Researcher: The target is a HigB family toxin from a type II toxin-antitoxin system of Truepera. Its sequence is: MNVVAPRTLRAFWEKHPHAETPLRDWLKLMQGSSFTNFSKLREVFPSADYVAAQELSIFNIGGNKYRLVTFIRYTSQTVFIKRVMTHAEYTRWNAQRRP

The starting nanobody is: DVQLVESGGGLVQAGGSLRVSCAASGRTISDYVIGWFRQAPGKEREFVAAIRGRSGSTYYADSVKGRFTISRDSAKNTVYLQMNSLKPEDTAVYYCAADDDLDNDFVWIAPFYDYWGQGTQVTVSS

Here is the predicted structure of the unmutated complex.
């Protein structure tokens, strides 16, 4: 799949060095894969979550340490990276966007 | 948390103009990317325009470039969409939305906006 703006991953691991290896592993696996839908994606990423209300795909990175938020357009085989967060940042972000 | 309320929609003849407003409360618009999206009956929601609240940088869909202008008034905490040379295909419900990631490169991706208004109807008659 085509991963757009991978620089967002680099910006994150420059501040969180332990995130580099698991984020690079995720990127390599995503770039080397082709998924037709989220069900097929979960066969490779069993812990991935889909937020149907916003059409977001959330990945667990480095066990449960980090969250990677994406939008995936399956018709164009493209993955857009919104942000990477620590677990604590994700919990706060998730709480505020759910009124 | 930011609350968004659109206003200024209505019926207008083709070739006419209309300004819609997005009034924000709770937080300053300077902390957000503010986007306008629209949805016509039976169609998917589409990007119209966006403005970065801090820098004032603007972005437009190709279908509205040269006709629509997005702007802001920080004192009123409000974003405007001036729509000129309106066409029947501009008929839609217009939504404003806010994204708190000022560094987001994908301002046209509706899923990346966490906060949404209720919408205002714009109808362009031939």
């Amino acid at each position: 799949m085509n991963v757009v703006a991978p620089r967002t991953l680099r910006a994150f691991w420059e501040k969180h060095p332990h995130a580099e290896t698991p984020l690079r592993d995720w990127l390599k696996l995503m770039q080397g894969s082709s998924f037709t839908n989220f069900s097929k994606l979960r066969e490779v990423f069993p812990s991935a979550d889909y937020v149907a209300a916003q059409e977001l795909s959330i990945f667990n990175i480095g066990g449960n340490k980090y969250r990677l938020v994406t939008f995936i357009r399956y018709t164009s085989q493209t993955v857009f990276i919104k942000r990477v967060m620590t677990h604590a940042e994700y919990t706060r972000w998730n709480a505020q966007r759910r009124p | 948390d930011v609350q968004l309320v659109e206003s200024g929609g209505g019926l207008v003849q083709a070739g006419g103009s209309l300004r819609v407003s997005c009034a924000a409360s709770g937080r300053t618009i300077s902390d957000y990317v503010i986007g306008w999206f629209r949805q016509a009956p039976g169609k998917e929601r589409e990007f119209v325009a966006a403005i970065r609240g801090r820098s004032g940088s603007t972005y437009y869909a190709d279908s509205v470039k040269g006709r629509f202008t997005i702007s802001r008034d920080s004192a009123k905490n409000t974003v405007y969409l001036q729509m000129n040379s309106l066409k029947p295909e501009d008929t839609a419900v217009y939504y404003c939305a806010a994204d708190d990631d000022l560094d987001n490169d994908f301002v046209w991706i509706a899923p990346f906006y966490d906060y949404w208004g209720q919408g205002t109807q714009v109808t362009v008659s031939s």

Where do they meet?

Modeller: At a patch of target strands and neighbouring helices with both hydrophobic and basic side chains. All structures and binding outcomes here are computed, not measured. Numbering is sequential along each chain: residues we discuss from 99 upward lie in the binder's CDR3 loop, and lower numbers are the target's.

Researcher: The first variant changes asparagine 104 to glutamate and phenylalanine 112 to leucine. Asn104 has no stable partner, while Phe112 rests against the target's Leu56, Phe71, Phe80, Ile81 and Lys82. What happens?

Modeller: Computed binding drops sharply. Glu104 finds no partner, and Leu112 keeps only its packing and backbone hydrogen bond with Lys82. Lost hydrophobic contact may be responsible, though the substitutions aren't separated.

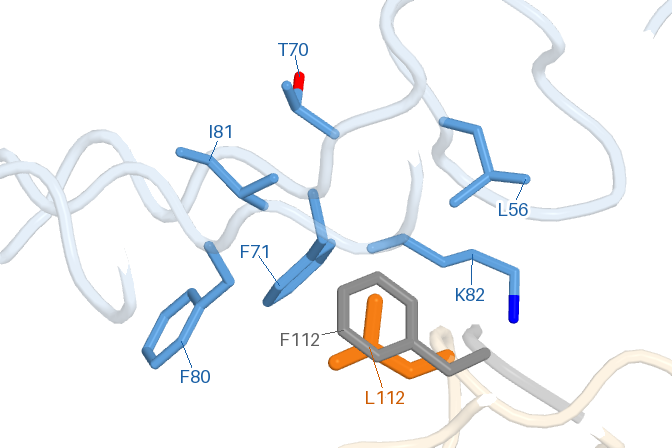
Phenylalanine 112 to leucine near target Phe71 and Phe80, with the old side chain gray, the new orange and target residues blue. Each close-up shows one of several predicted models, with close polar atoms joined by dashes; the text goes by what most predictions agree on, which may be fewer bonds.

Researcher: What about phenylalanine 112 to serine, in that same patch, with tyrosine 115 to glutamine? Tyr115 grazes target Gln96 and Arg97.

Modeller: A large predicted loss, with no reliable placement of the binder. Small, polar serine probably suits the patch poorly, but either change could contribute.

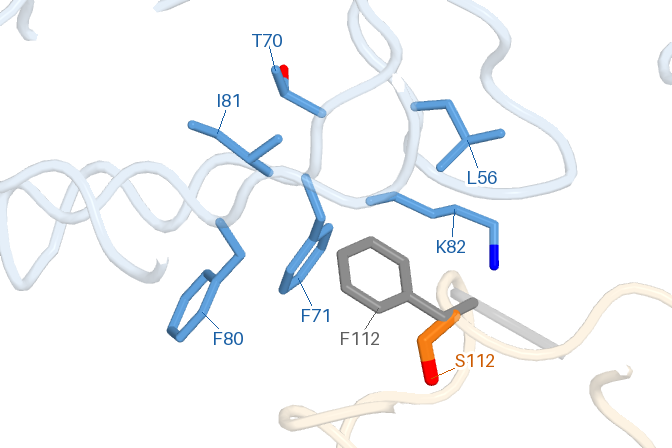
Phenylalanine 112 to serine, near target Leu56, Phe71 and Phe80.

Researcher: And aspartate 101 to tryptophan? Asp101 lies against target Arg83.

Modeller: That is predicted to bind better and becomes the current lead. Trp101 also lies against Arg83, and binder Tyr113 gains a backbone hydrogen bond to Gln54. The broad ring may offer arginine more packing surface.

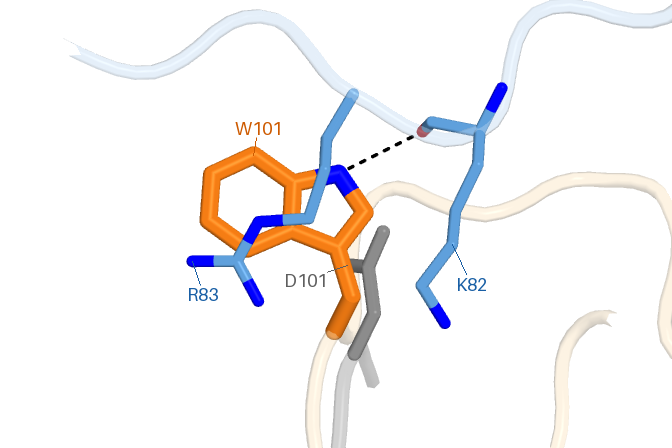
Aspartate 101 to tryptophan, beside target Lys82 and Arg83.

Researcher: With Tyr113 now bonded to Gln54, how does tyrosine 113 to arginine fare?

Modeller: The calculation strongly disfavors it. Arg113 makes no lasting contact, and binder Pro111 and Asp114 also lose hydrogen bonds to Gln54. Tyrosine may support the loop's shape.

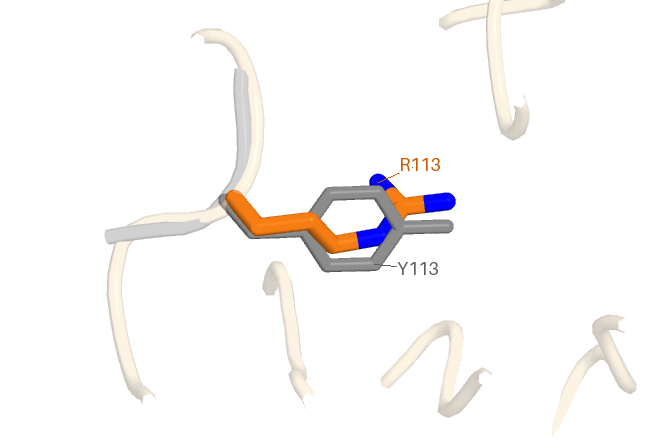
Tyrosine 113 to arginine, with no target residue near enough to draw.

Researcher: Phe106 contacts target Val4, Ala5 and Phe80. What does phenylalanine 106 to valine do?

Modeller: Computed binding goes up, so valine is carried forward. It only brushes those residues and Ile81, but binder Trp101 now reaches Lys82, and Phe112 reaches Thr70. Less bulk may let the loop settle better.

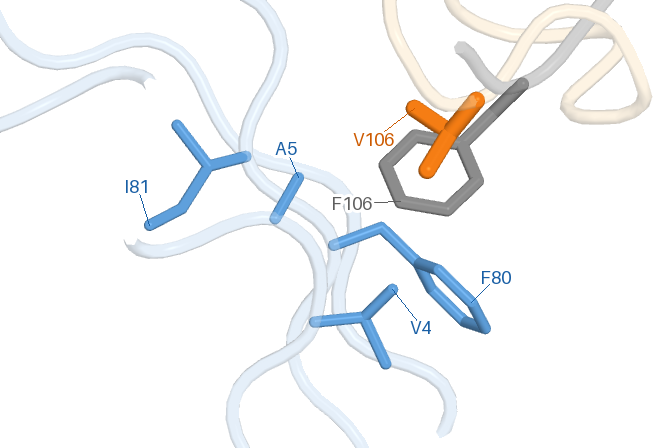
Phenylalanine 106 to valine, near target Val4, Ala5 and Phe80.

Researcher: Next is aspartate 99 to tyrosine with aspartate 114 to leucine. Both aspartates form salt bridges with target Lys82; Asp114 also hydrogen-bonds to Gln54 and Trp93 and touches Arg97.

Modeller: The pair is predicted to bind much worse. Tyr99 merely leans on Lys82, and Leu114 on Arg97. Binder Asp100 picks up a bridge to Lys82, apparently too little to replace the lost polar bonds.

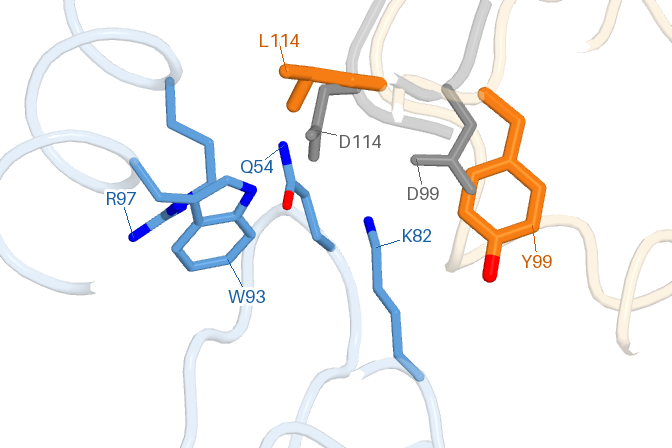
Aspartate 99 to tyrosine and aspartate 114 to leucine, with target Gln54, Lys82, Trp93 and Arg97.

Researcher: What about phenylalanine 112 to leucine alone, now that the ring's patch includes Thr70?

Modeller: The predicted loss is large. Leu112 holds only Lys82, and binder Trp101 loses its hydrogen bond to that residue's backbone. In this lead, leucine seems unable to cover the patch.

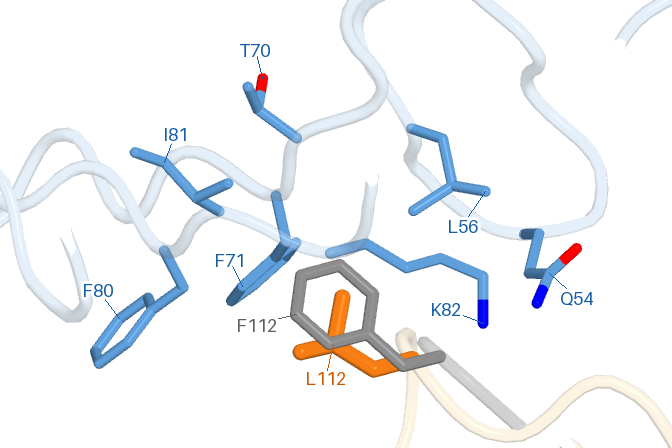
Phenylalanine 112 to leucine, near target Thr70, Phe71 and Lys82.

Researcher: Ile109 sits against target Phe71 and Phe80. How does isoleucine 109 to alanine compare?

Modeller: Computed binding falls steeply. Ala109 loses both contacts, although binder Trp108 gains one with Phe80. A methyl group is probably too short to reach the rings.

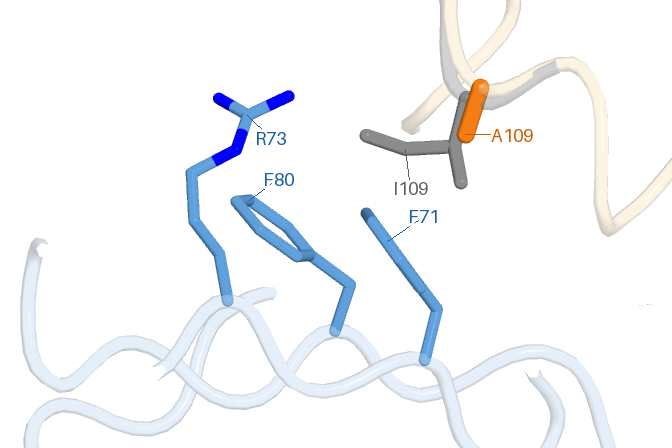
Isoleucine 109 to alanine, near target Phe71, Arg73 and Phe80.

Researcher: And tryptophan 101 to glutamate with phenylalanine 112 to glutamine? Trp101 touches target Lys82 and Arg83, and Phe112 covers the hydrophobic patch.

Modeller: Heavily disfavored by the calculation, with no trustworthy bound structure. Replacing two aromatic rings with polar groups plausibly removes too much packing.

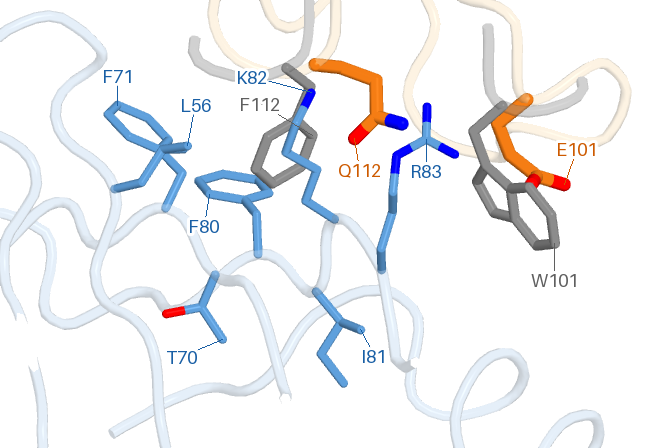
Tryptophan 101 to glutamate and phenylalanine 112 to glutamine, with target Phe71, Phe80, Lys82 and Arg83.

Researcher: Aspartate 114 to arginine reverses the charge of a residue bonded to target Gln54, Lys82 and Trp93. What follows?

Modeller: Predicted binding is about level, and the current lead stays. Arg114 rests on Trp93 and hydrogen-bonds to Gln96, which may offset the bonds it gives up.

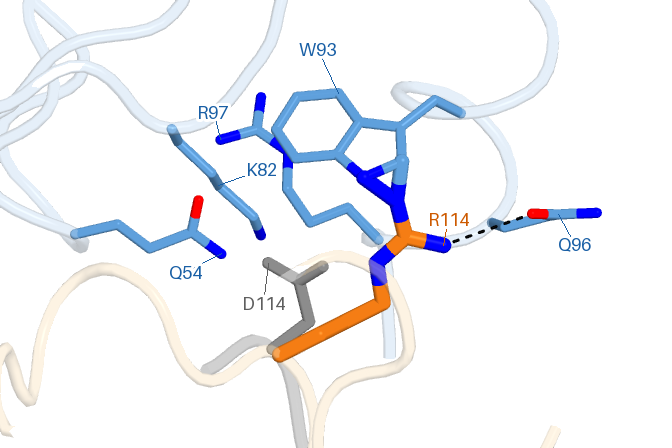
Aspartate 114 to arginine, near target Lys82, Trp93 and Gln96.

Researcher: Pro111 touches target Phe71, and its backbone bonds to Gln54. What about proline 111 to leucine?

Modeller: It is predicted to bind far worse, and its position on the target is uncertain. Leucine may be too long here, or may alter the loop's turn.

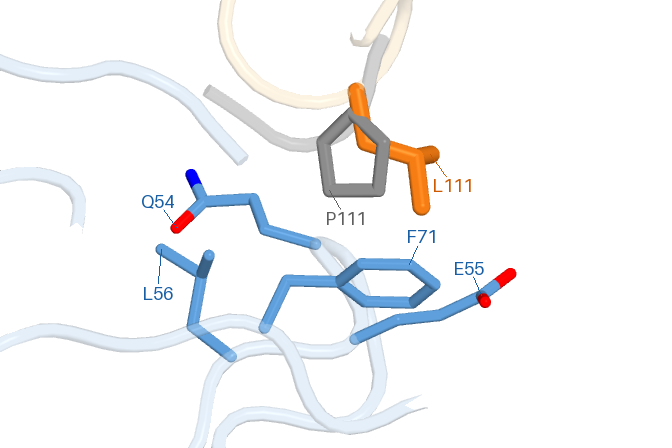
Proline 111 to leucine, near target Gln54 and Phe71.

Researcher: Does phenylalanine 112 to histidine change anything at the patch around target Phe71 and Phe80?

Modeller: Computed binding goes down greatly, leaving no dependable pose. A ring alone seems insufficient; histidine is probably too polar.

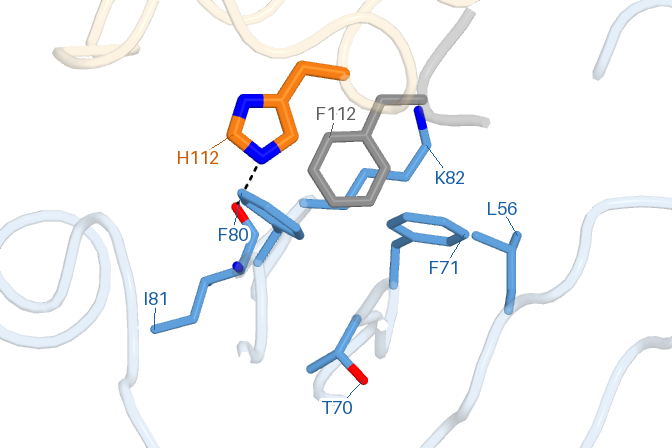
Phenylalanine 112 to histidine, near target Leu56, Phe71 and Phe80.

Researcher: Asn104 still has no steady partner. What does asparagine 104 to glutamate do alone?

Modeller: It gives a predicted gain and joins the current lead. Glu104 only skims target Arg7, but binder Asp103 now bridges to Arg7 and touches Ala5, while Leu102 meets Lys82. Trp101 loses its contacts. The loop appears to rearrange, perhaps drawn toward the arginine by the added negative charge.

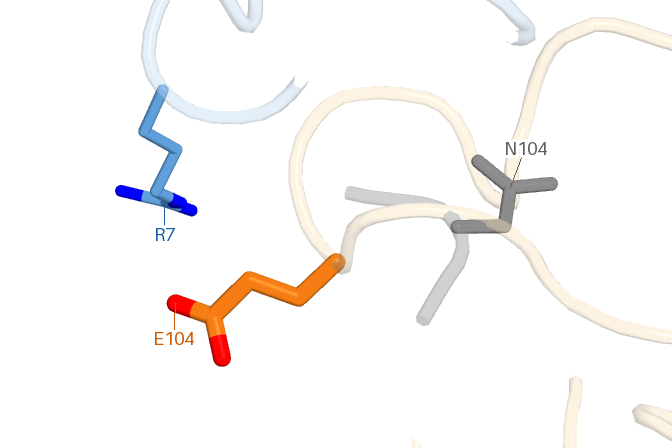
Asparagine 104 to glutamate near target Arg7, with the old binder overlaid on the new pose.

Researcher: And proline 111 to valine, where proline contacts target Phe71?

Modeller: The calculation shows little difference, so proline stays. Val111 touches both Phe71 and Glu55. Compact valine may fit where leucine did not, although the lead has also changed.

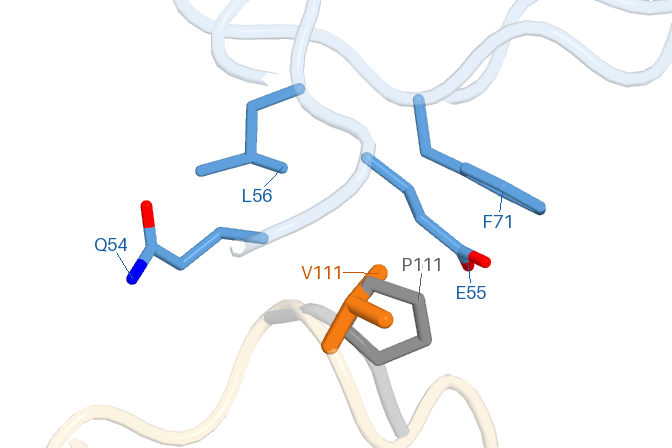
Proline 111 to valine, near target Glu55 and Phe71.

Researcher: Next is tryptophan 108 to tyrosine with phenylalanine 112 to leucine. Trp108 lies on target Phe80, and Phe112 still spans its patch.

Modeller: The calculation favors this pair, and both are kept. Tyr108 stays on Phe80, while Leu112 touches Phe71 as well as Lys82. Binder Glu104 gains a salt bridge with Arg7, Val106 meets Val4, and Pro111 bonds to Gln54. Leucine accompanied large predicted losses earlier, so its effect probably depends on the surrounding loop. The contacts don't fully explain the reversal, and neither substitution can take sole credit.

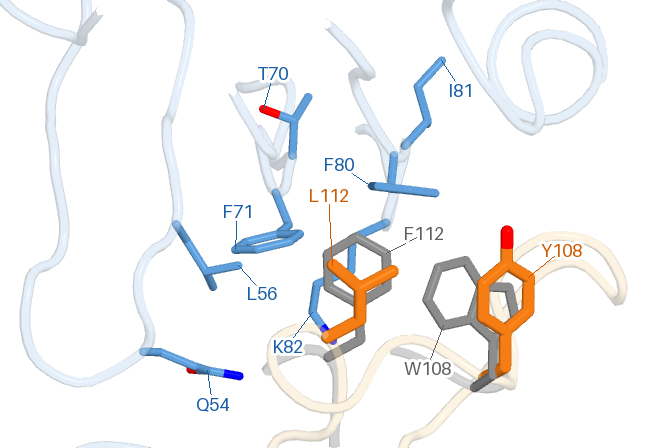
Tryptophan 108 to tyrosine and phenylalanine 112 to leucine, with target Phe71, Phe80 and Lys82.

Researcher: Asp100 forms a salt bridge with target Arg83. What comes of aspartate 100 to threonine?

Modeller: Computed binding holds roughly steady, and aspartate remains. Thr100 hydrogen-bonds to Arg83, suggesting a neutral polar partner is enough.

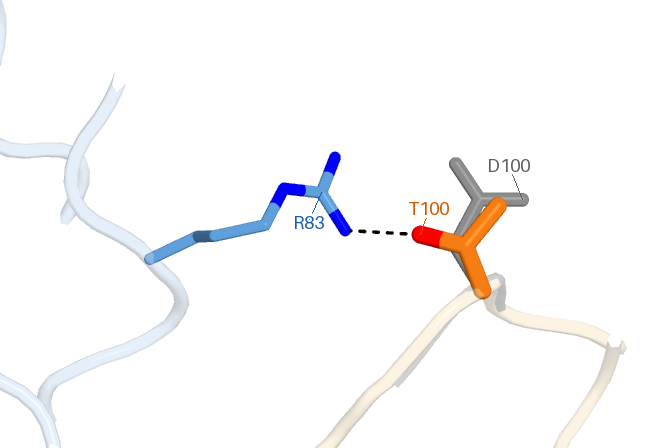
Aspartate 100 to threonine, beside target Arg83.

Researcher: How about tyrosine 108 to isoleucine, replacing the ring on target Phe80?

Modeller: There is no clear predicted change, so the current lead stands. Ile108 has no persistent contact, which suggests that this ring's packing is dispensable.

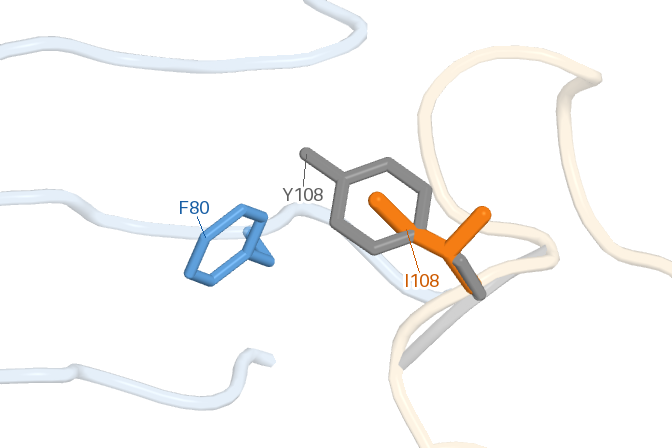
Tyrosine 108 to isoleucine, beside target Phe80.

Researcher: And isoleucine 109 to glutamate with aspartate 114 to leucine? Ile109 contacts target Phe71 and Phe80; Asp114 bonds to Gln54, Lys82 and Trp93.

Modeller: A predicted loss, so neither is kept. Glu109 bridges to Arg73 and retains Phe80 but leaves Phe71, and Leu114 touches only Arg97. The new bridge seemingly cannot repay the lost packing and polar bonds.

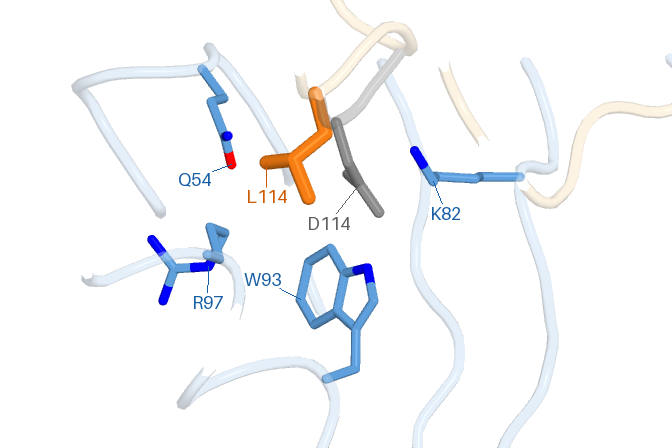
Aspartate 114 to leucine, near target Gln54, Lys82, Trp93 and Arg97.

Researcher: Which design is best overall?

Modeller: The one with Trp101, Glu104, Val106, Tyr108 and Leu112. It is predicted to bind far better than the start, with a confidently modelled interface. Its sequence is: DVQLVESGGGLVQAGGSLRVSCAASGRTISDYVIGWFRQAPGKEREFVAAIRGRSGSTYYADSVKGRFTISRDSAKNTVYLQMNSLKPEDTAVYYCAADDWLDEDVVYIAPLYDYWGQGTQVTVSS

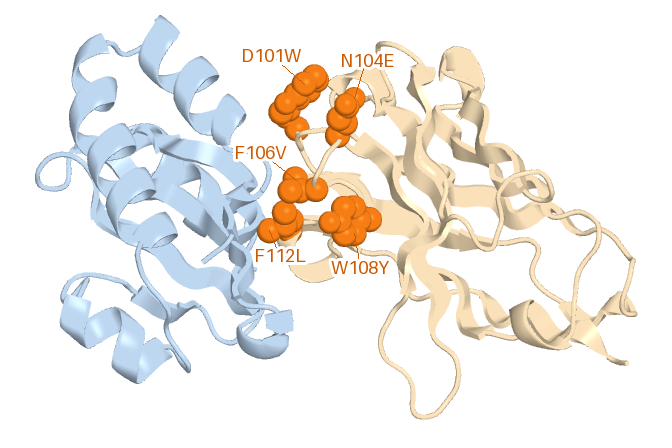
The final complex, target pale blue and binder pale orange, with changed side chains as orange spheres.

Researcher: What does this target want from a binder?

Modeller: The predictions favor a hydrophobic centre flanked by acidic residues. Binder Ile109, compact proline or valine at 111, and a large nonpolar residue at 112 cover the region around target Phe71 and Phe80. Leucine at 112 is favored only in the later loop, where it arrives with Tyr108. Valine is preferred to phenylalanine at 106, and tryptophan to aspartate at 101.

Around that centre, binder Asp103, Glu104 and Asp105 pair with target Arg7, Asp99 and Asp114 with Lys82, and Asp100 with Arg83. Threonine at 100, isoleucine at 108 and arginine at 114 are tolerated. The predictions argue against alanine at 109, leucine at 111, polar residues at 112 and arginine at 113, and, from paired substitutions only, against leucine at 114.